The target, a TerB family tellurite resistance protein from Haliscomenobacter sp., poses a problem of mixed chemistry. Its site sets nonpolar side chains among acids and amides on neighbouring helices, beside a loop with exposed backbone. A binder must cover the greasy parts while giving the polar groups partners or leaving them in water.

Target sequence: MDTTQLYDALGELIYAVAKVDGLVQDTEISKLKEVLENHPWSNEIKWSFDYENRKENTPDEAFAKALQTCKDFGPSAEYAFVIEVLQAVSEASDGTSVQESGLIDRFQQELTGYFQRQ

The starting design, a 69-residue minibinder with a leading loop and two helices: QPPRSRRPSAEEGPALWRRWLELFLALLSWRARRRAAKARGETSEESERERAEILRGLREVDREFDALQ

Predicted structure:
Amino acid sequence: MDTTQLYDALGELIYAVAKVDGLVQDTEISKLKEVLENHPWSNEIKWSFDYENRKENTPDEAFAKALQTCKDFGPSAEYAFVIEVLQAVSEASDGTSVQESGLIDRFQQELTGYFQRQ
Amino acid sequence: QPPRSRRPSAEEGPALWRRWLELFLALLSWRARRRAAKARGETSEESERERAEILRGLREVDREFDALQ
């Protein structure tokens, strides 16, 4: 697995959380661009998000694919970074919905459980 | 030829895996405590300092993983 695939997975994950309530809002897109501004891989993350959004994949499909890629890659500080991004984007949409918060928690819990069993 | 760039396995880097996992668990715990504090309308500079320390630790472990290739 190359590093590009990891950052593609992070874009897919951000899409899944933003889409879980049905629509990706302009405020969420604007916040995403802001929080990614200085990340070295910001362009790959944004391209992956935009690709998923254009394809209109379901949140569940995008989440499952992203999670599996992260499991295959192994430990990374990028998961903490993306959790912060997810929190900021979800808060930009008039407050975090239960469904958005639920997916963020599930990502962290699934990765934690997987890596504990390794 | 398989693609490269996955992290060493838990058997190849057990000390780094354990340290990473401890820091990631600390983040999970911190997020739960922050959510509870936020529901009470509370904020804390100490809590934000704790978060920054966890994140710094995770980036340090990443650098060590990269050094192992």

All structures here are computed, and computation rather than measurement decides whether a swap strengthens binding, weakens it or leaves it alone.

## Variant 1: F65L

With F65L, in the binder's second helix, the design is predicted to bind much more weakly. F65 rests against target P75, whereas the leucine variant cannot be placed reliably. Proline stacks well on aromatic faces, which leucine may be unable to imitate.

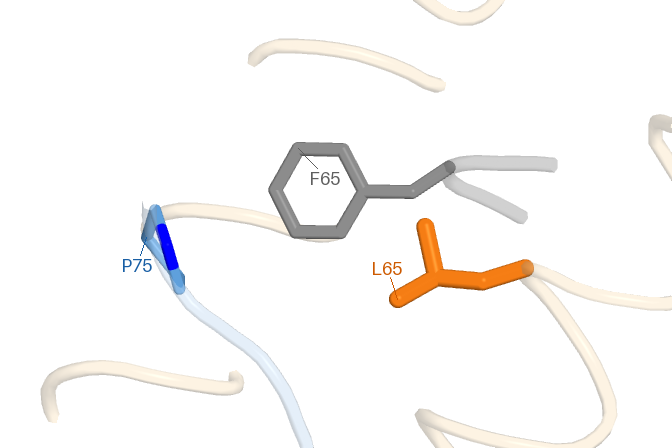
F65L beside target P75, with the old side chain gray, the new one orange and target residues blue. In every panel, a dashed line is a polar contact in that particular model; the text counts only contacts that most of the models share.

## Variant 2: R7W

R7W, in the leading loop, is predicted to bind far more weakly. R7 lies along target F73, G74 and P75, hydrogen bonding to the backbone of F73 and P75. Tryptophan moves to target Y114 and Q118, apparently a poor exchange, and binder W17 and A10 lose hold of target P75 and Q118, respectively.

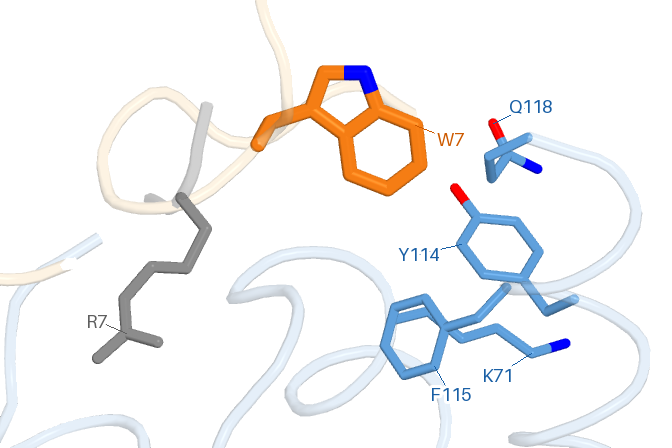
R7W with target K71, Y114, F115 and Q118, the old binder laid onto the new pose.

## Variant 3: R7W and A10R

Pairing R7W with A10R also gives much weaker predicted binding. W7 hydrogen bonds to the backbone of target K71 and meets G74, Y114, F115 and Q118, but arginine's original bonds are gone. R10, in the same loop, finds no lasting partner where alanine touched target Q118.

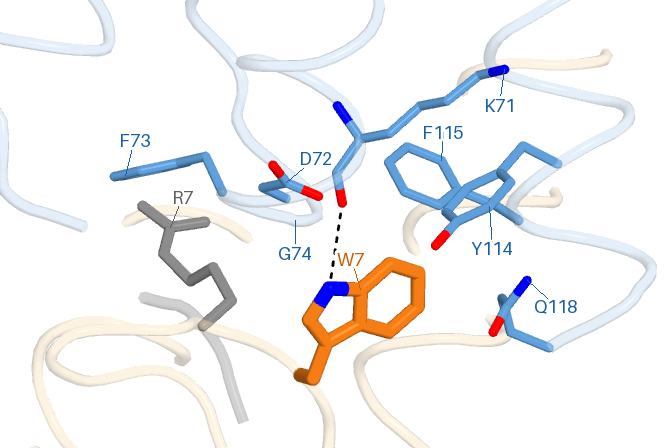
R7W near target K71, G74, Y114, F115 and Q118, the old binder laid onto the new pose.

## Variant 4: L21I

The first-helix swap L21I is predicted to bind much more weakly. Isoleucine keeps leucine's contact with target Q116 and adds F115, so local contacts do not explain the loss. Farther off, binder R7 loses packing against target F73 and G74 and its bond to P75; branching near the backbone may shift the binder's seating.

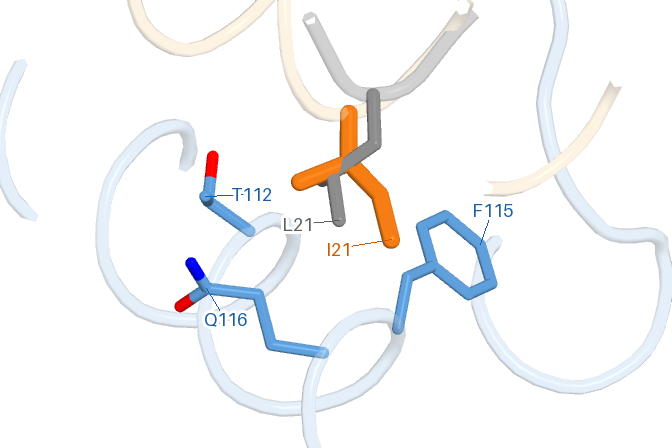
L21I with target T112, F115 and Q116.

## Variant 5: R7I

Predicted binding is far weaker with R7I, and no dependable pose emerges. Isoleucine is short and cannot donate side-chain hydrogen bonds, so it probably cannot follow the target's F73–P75 stretch as arginine does.

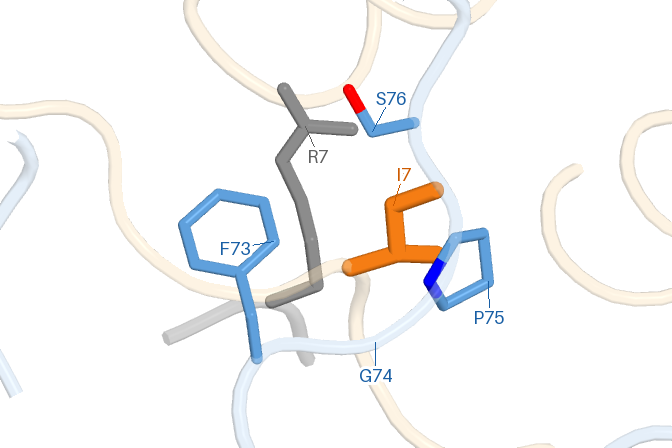
R7I near target F73, G74, P75 and S76, the variant laid onto the earlier design's pose.

## Variant 6: R7Y

R7Y is likewise predicted to bind much more weakly. Tyrosine touches target P75 and S76 but makes neither of arginine's bonds to the target backbone, and binder F65 leaves P75. Nonpolar contact alone seems insufficient here.

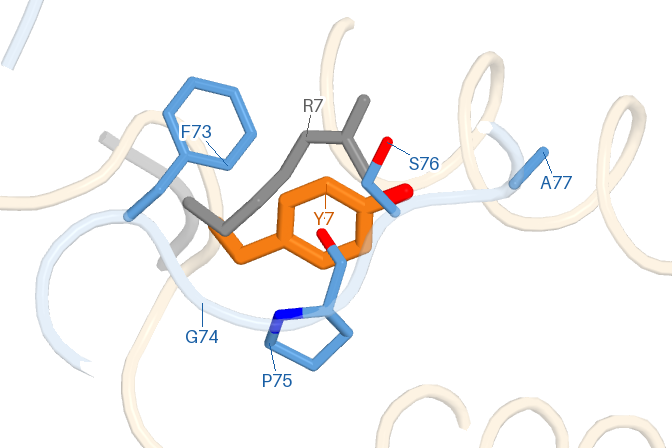
R7Y with target F73, G74, P75, S76 and A77.

## Variant 7: W20I and R31V

Together, W20I and R31V in the first helix are predicted to bind far more weakly, with an uncertain pose. W20 covers target P75, S76, Y79 and F115 and hydrogen bonds to the S76 backbone. R31 bonds to target Q87 and Q108 and forms a salt bridge with D105. The smaller, nonpolar replacements cannot supply these side-chain bonds, but their effects are not separated.

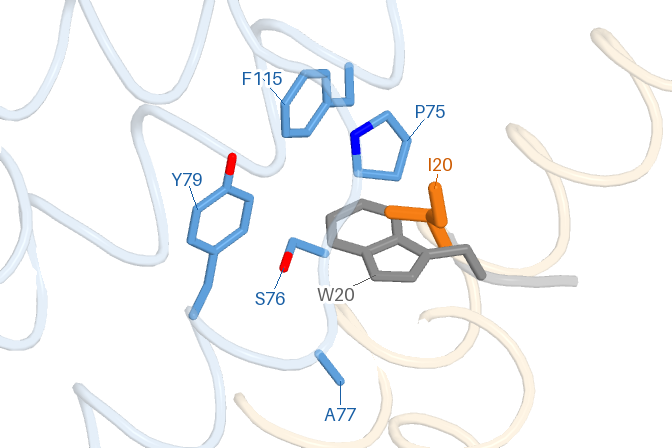
W20I near target P75, S76, Y79 and F115, the variant laid onto the earlier design's pose.

## Variant 8: F24L and L55M

The variant carrying F24L and L55M is predicted to bind much more weakly and lacks a trustworthy pose. F24, on the first helix, nestles against target Y79 and I83, while L55, on the second, only grazes target A80 and E84. Losing the ring is the likelier cause, though unproven.

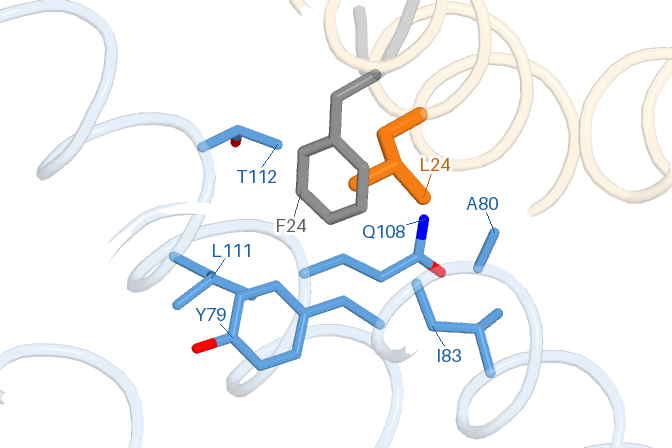
F24L with target Y79, A80, I83, Q108, L111 and T112.

## Variant 9: L28V

L28V, in the first helix, is predicted to bind more tightly and becomes the best design so far. Both leucine and valine lean on target Q108, so the contacts leave the gain unexplained. The shorter side chain may simply fit more comfortably.

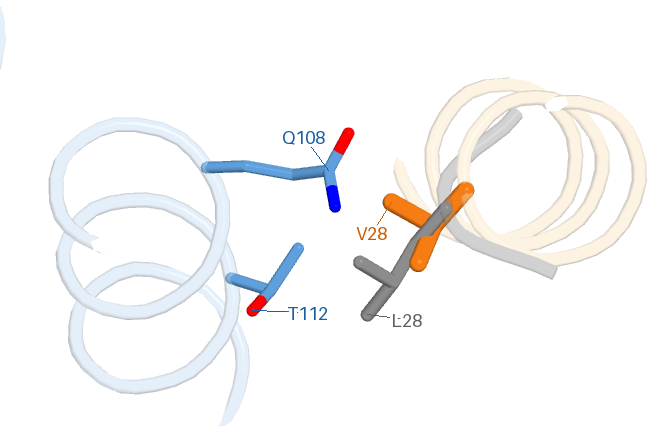
L28V with target Q108 and T112.

## Variant 10: L27F and A52L

Adding L27F and A52L gives a design predicted to bind more tightly still, and both swaps are carried forward with V28. On the first helix, L27 reaches only target A80, whereas phenylalanine spans A80, I83 and E84. Position 52, on the second, makes no lasting target contact either way. Binder R31 regains its salt bridge with target D105, while binder L25 leaves target T112. The ring's wider coverage plausibly helps, but neither swap is tested alone.

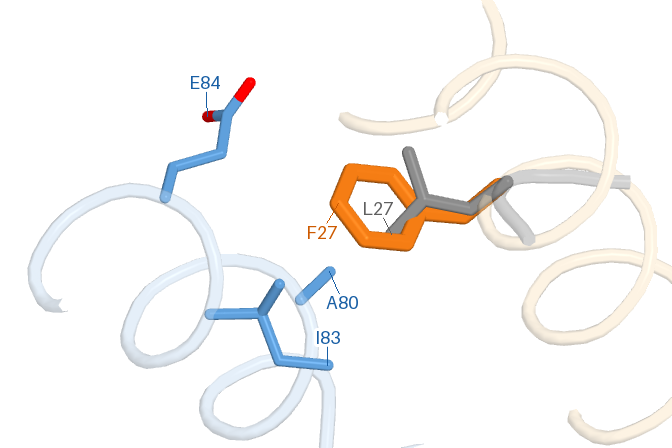
L27F with target A80, I83 and E84.

## Variant 11: R31P and D62P

Against this new best design, R31P with D62P is predicted to bind far more weakly. P31 abandons target I83, Q87, D105 and Q108. In the second helix, P62 touches target P75 and S76 but lacks aspartate's bond to the A77 backbone, and binder R7 detaches from target F73. Proline has no backbone NH and may distort either helix.

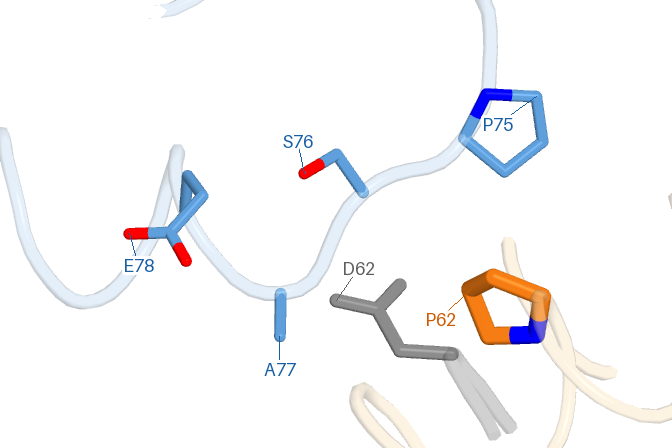
D62P with target P75, S76, A77 and E78.

## Variant 12: R7H and F24I

Much weaker binding is predicted for R7H with F24I. Histidine holds none of arginine's contacts with the target loop, and isoleucine keeps target T112 while losing Y79 and I83. Either loss could be responsible.

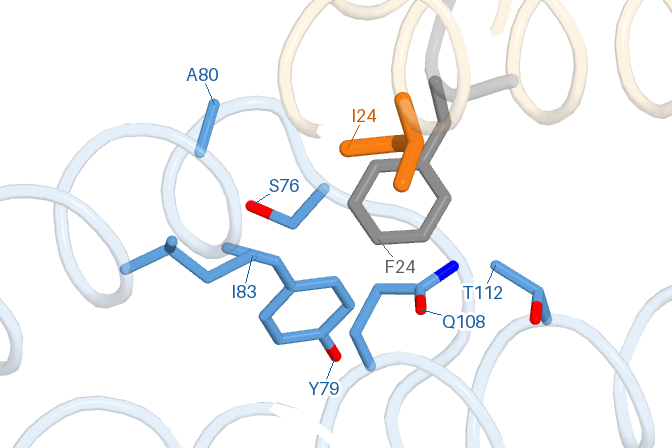
F24I with target Y79, I83, T112 and their neighbours.

## Variant 13: A10Y and D62W

A10Y combined with D62W is predicted to bind more weakly. Tyrosine only brushes target Q118, against which alanine sits snugly. Tryptophan keeps target S76 and A77 and removes a negative charge near target E78, but forfeits the bond to A77. Binder R7 also loses its bonds to the target backbone, and these losses may outweigh any relief of repulsion.

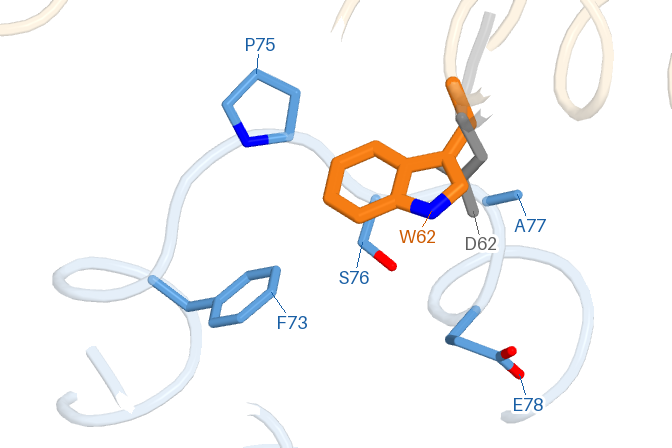
D62W with target F73, P75, S76, A77 and E78.

## Variant 14: W20R

On its own, W20R is predicted to bind far more weakly, leaving the pose unresolved. Arginine can donate hydrogen bonds, but a flexible, charged chain is probably a poor substitute for tryptophan's broad ring against target P75, Y79 and F115.

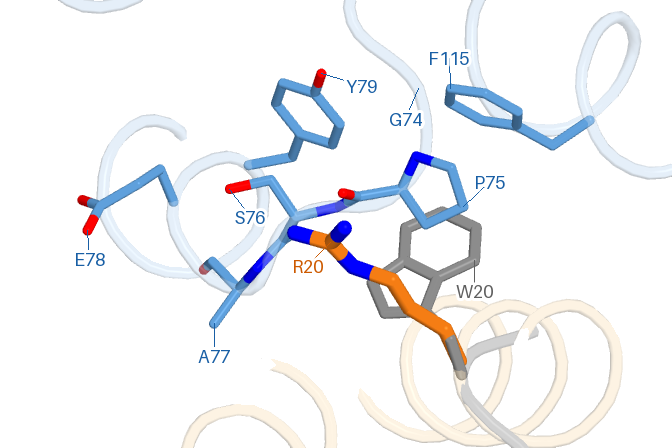
W20R near target P75, S76, Y79 and F115, the variant laid onto the earlier design's pose.

## Variant 15: S5L and K38N

S5L and K38N leave predicted binding about the same, and neither is kept. In the leading loop, L5 retains the backbone pairing with target M1 and contact with D2 but drops serine's other bonds, to M1 and T3. N38, on the first helix, gives up lysine's salt bridge with target E91. These links may be worth little because water competes for them.

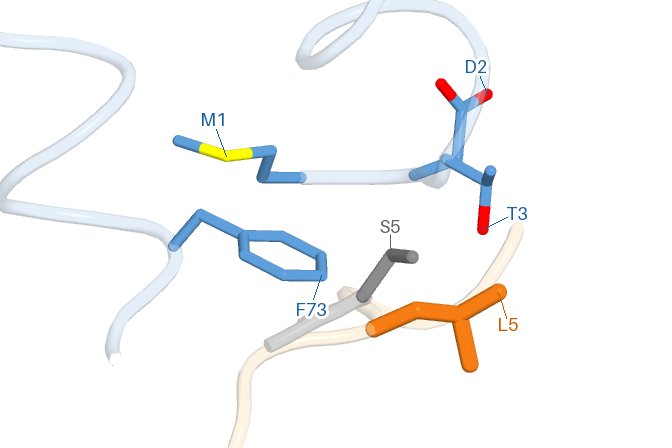
S5L with target M1, D2, T3 and F73.

## Variant 16: G13A and R31W

With G13A and R31W, the design is predicted to bind about as tightly, so the best design so far stands. Loop position 13 stays clear of the target. W31 keeps target I83 but loses arginine's bonds to Q87, D105 and Q108. That network thus appears dispensable, at least when a large side chain still covers I83.

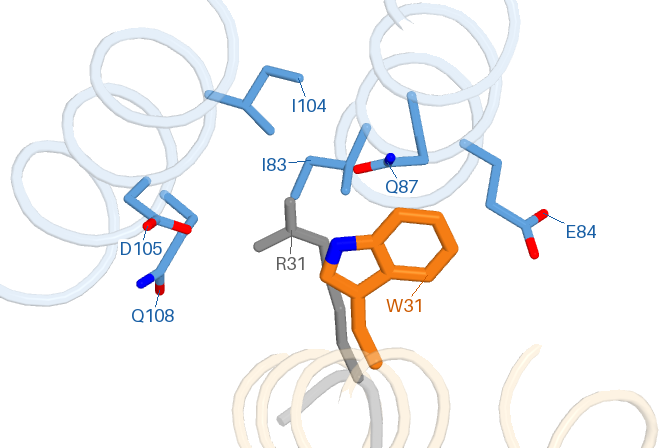
R31W with target I83, Q87, D105, Q108 and their neighbours.

## Variant 17: W17Y

W17Y, in the first helix, makes little difference to predicted binding and is not adopted. Tyrosine keeps tryptophan's contacts with target P75, F115 and Q118 and adds a hydrogen bond to the F115 backbone. Either ring seems to serve.

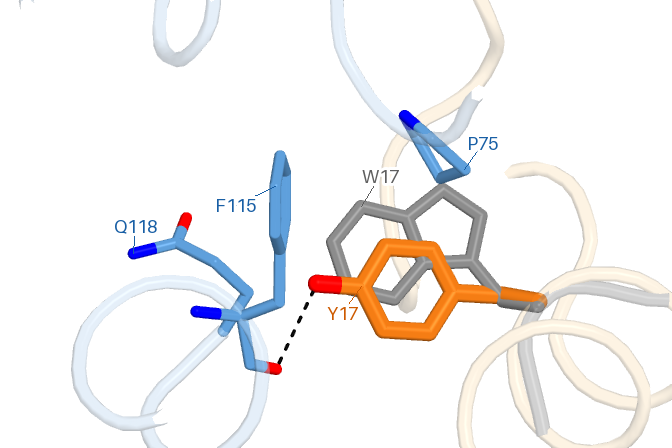
W17Y with target P75, F115 and Q118.

## What this target wants

The best design overall is variant 10, carrying L27F, L28V and A52L. It is predicted to bind far more tightly than the start, and its modelled interface is confident.

Its sequence: QPPRSRRPSAEEGPALWRRWLELFLAFVSWRARRRAAKARGETSEESERERLEILRGLREVDREFDALQ

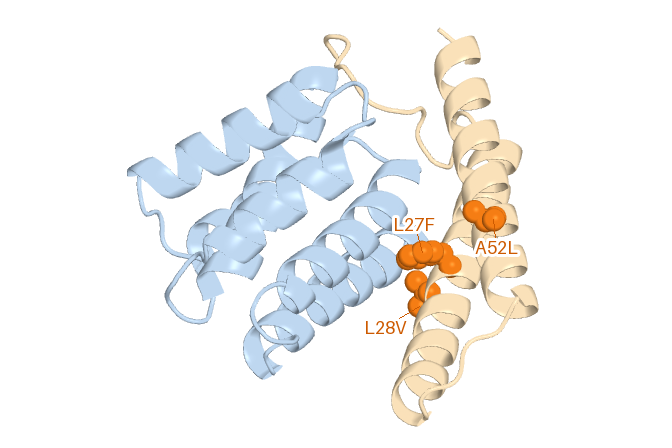
The final complex, with the target pale blue, the binder pale orange and side chains that differ from the start as orange spheres.

The predictions favor aromatic rings over the target's P75, Y79, I83 and F115. On the binder, that means tryptophan at 20, phenylalanine at 65, and tryptophan or tyrosine at 17. Phenylalanine also looks preferable at 24 and 27, although those positions change only in paired swaps. Arginine at 7 is favored over every replacement tried, probably because it both lies along the target's F73–P75 stretch and bonds to its backbone. Leucine suits binder position 21, and valine suits 28.

The binder's polar contacts at 5, 31 and 38 appear more negotiable, with tryptophan tolerated at 31. The predictions argue against aliphatic replacements for the interface rings, a charge at 20, prolines within the helices, and swaps that loosen binder R7, even from a distance.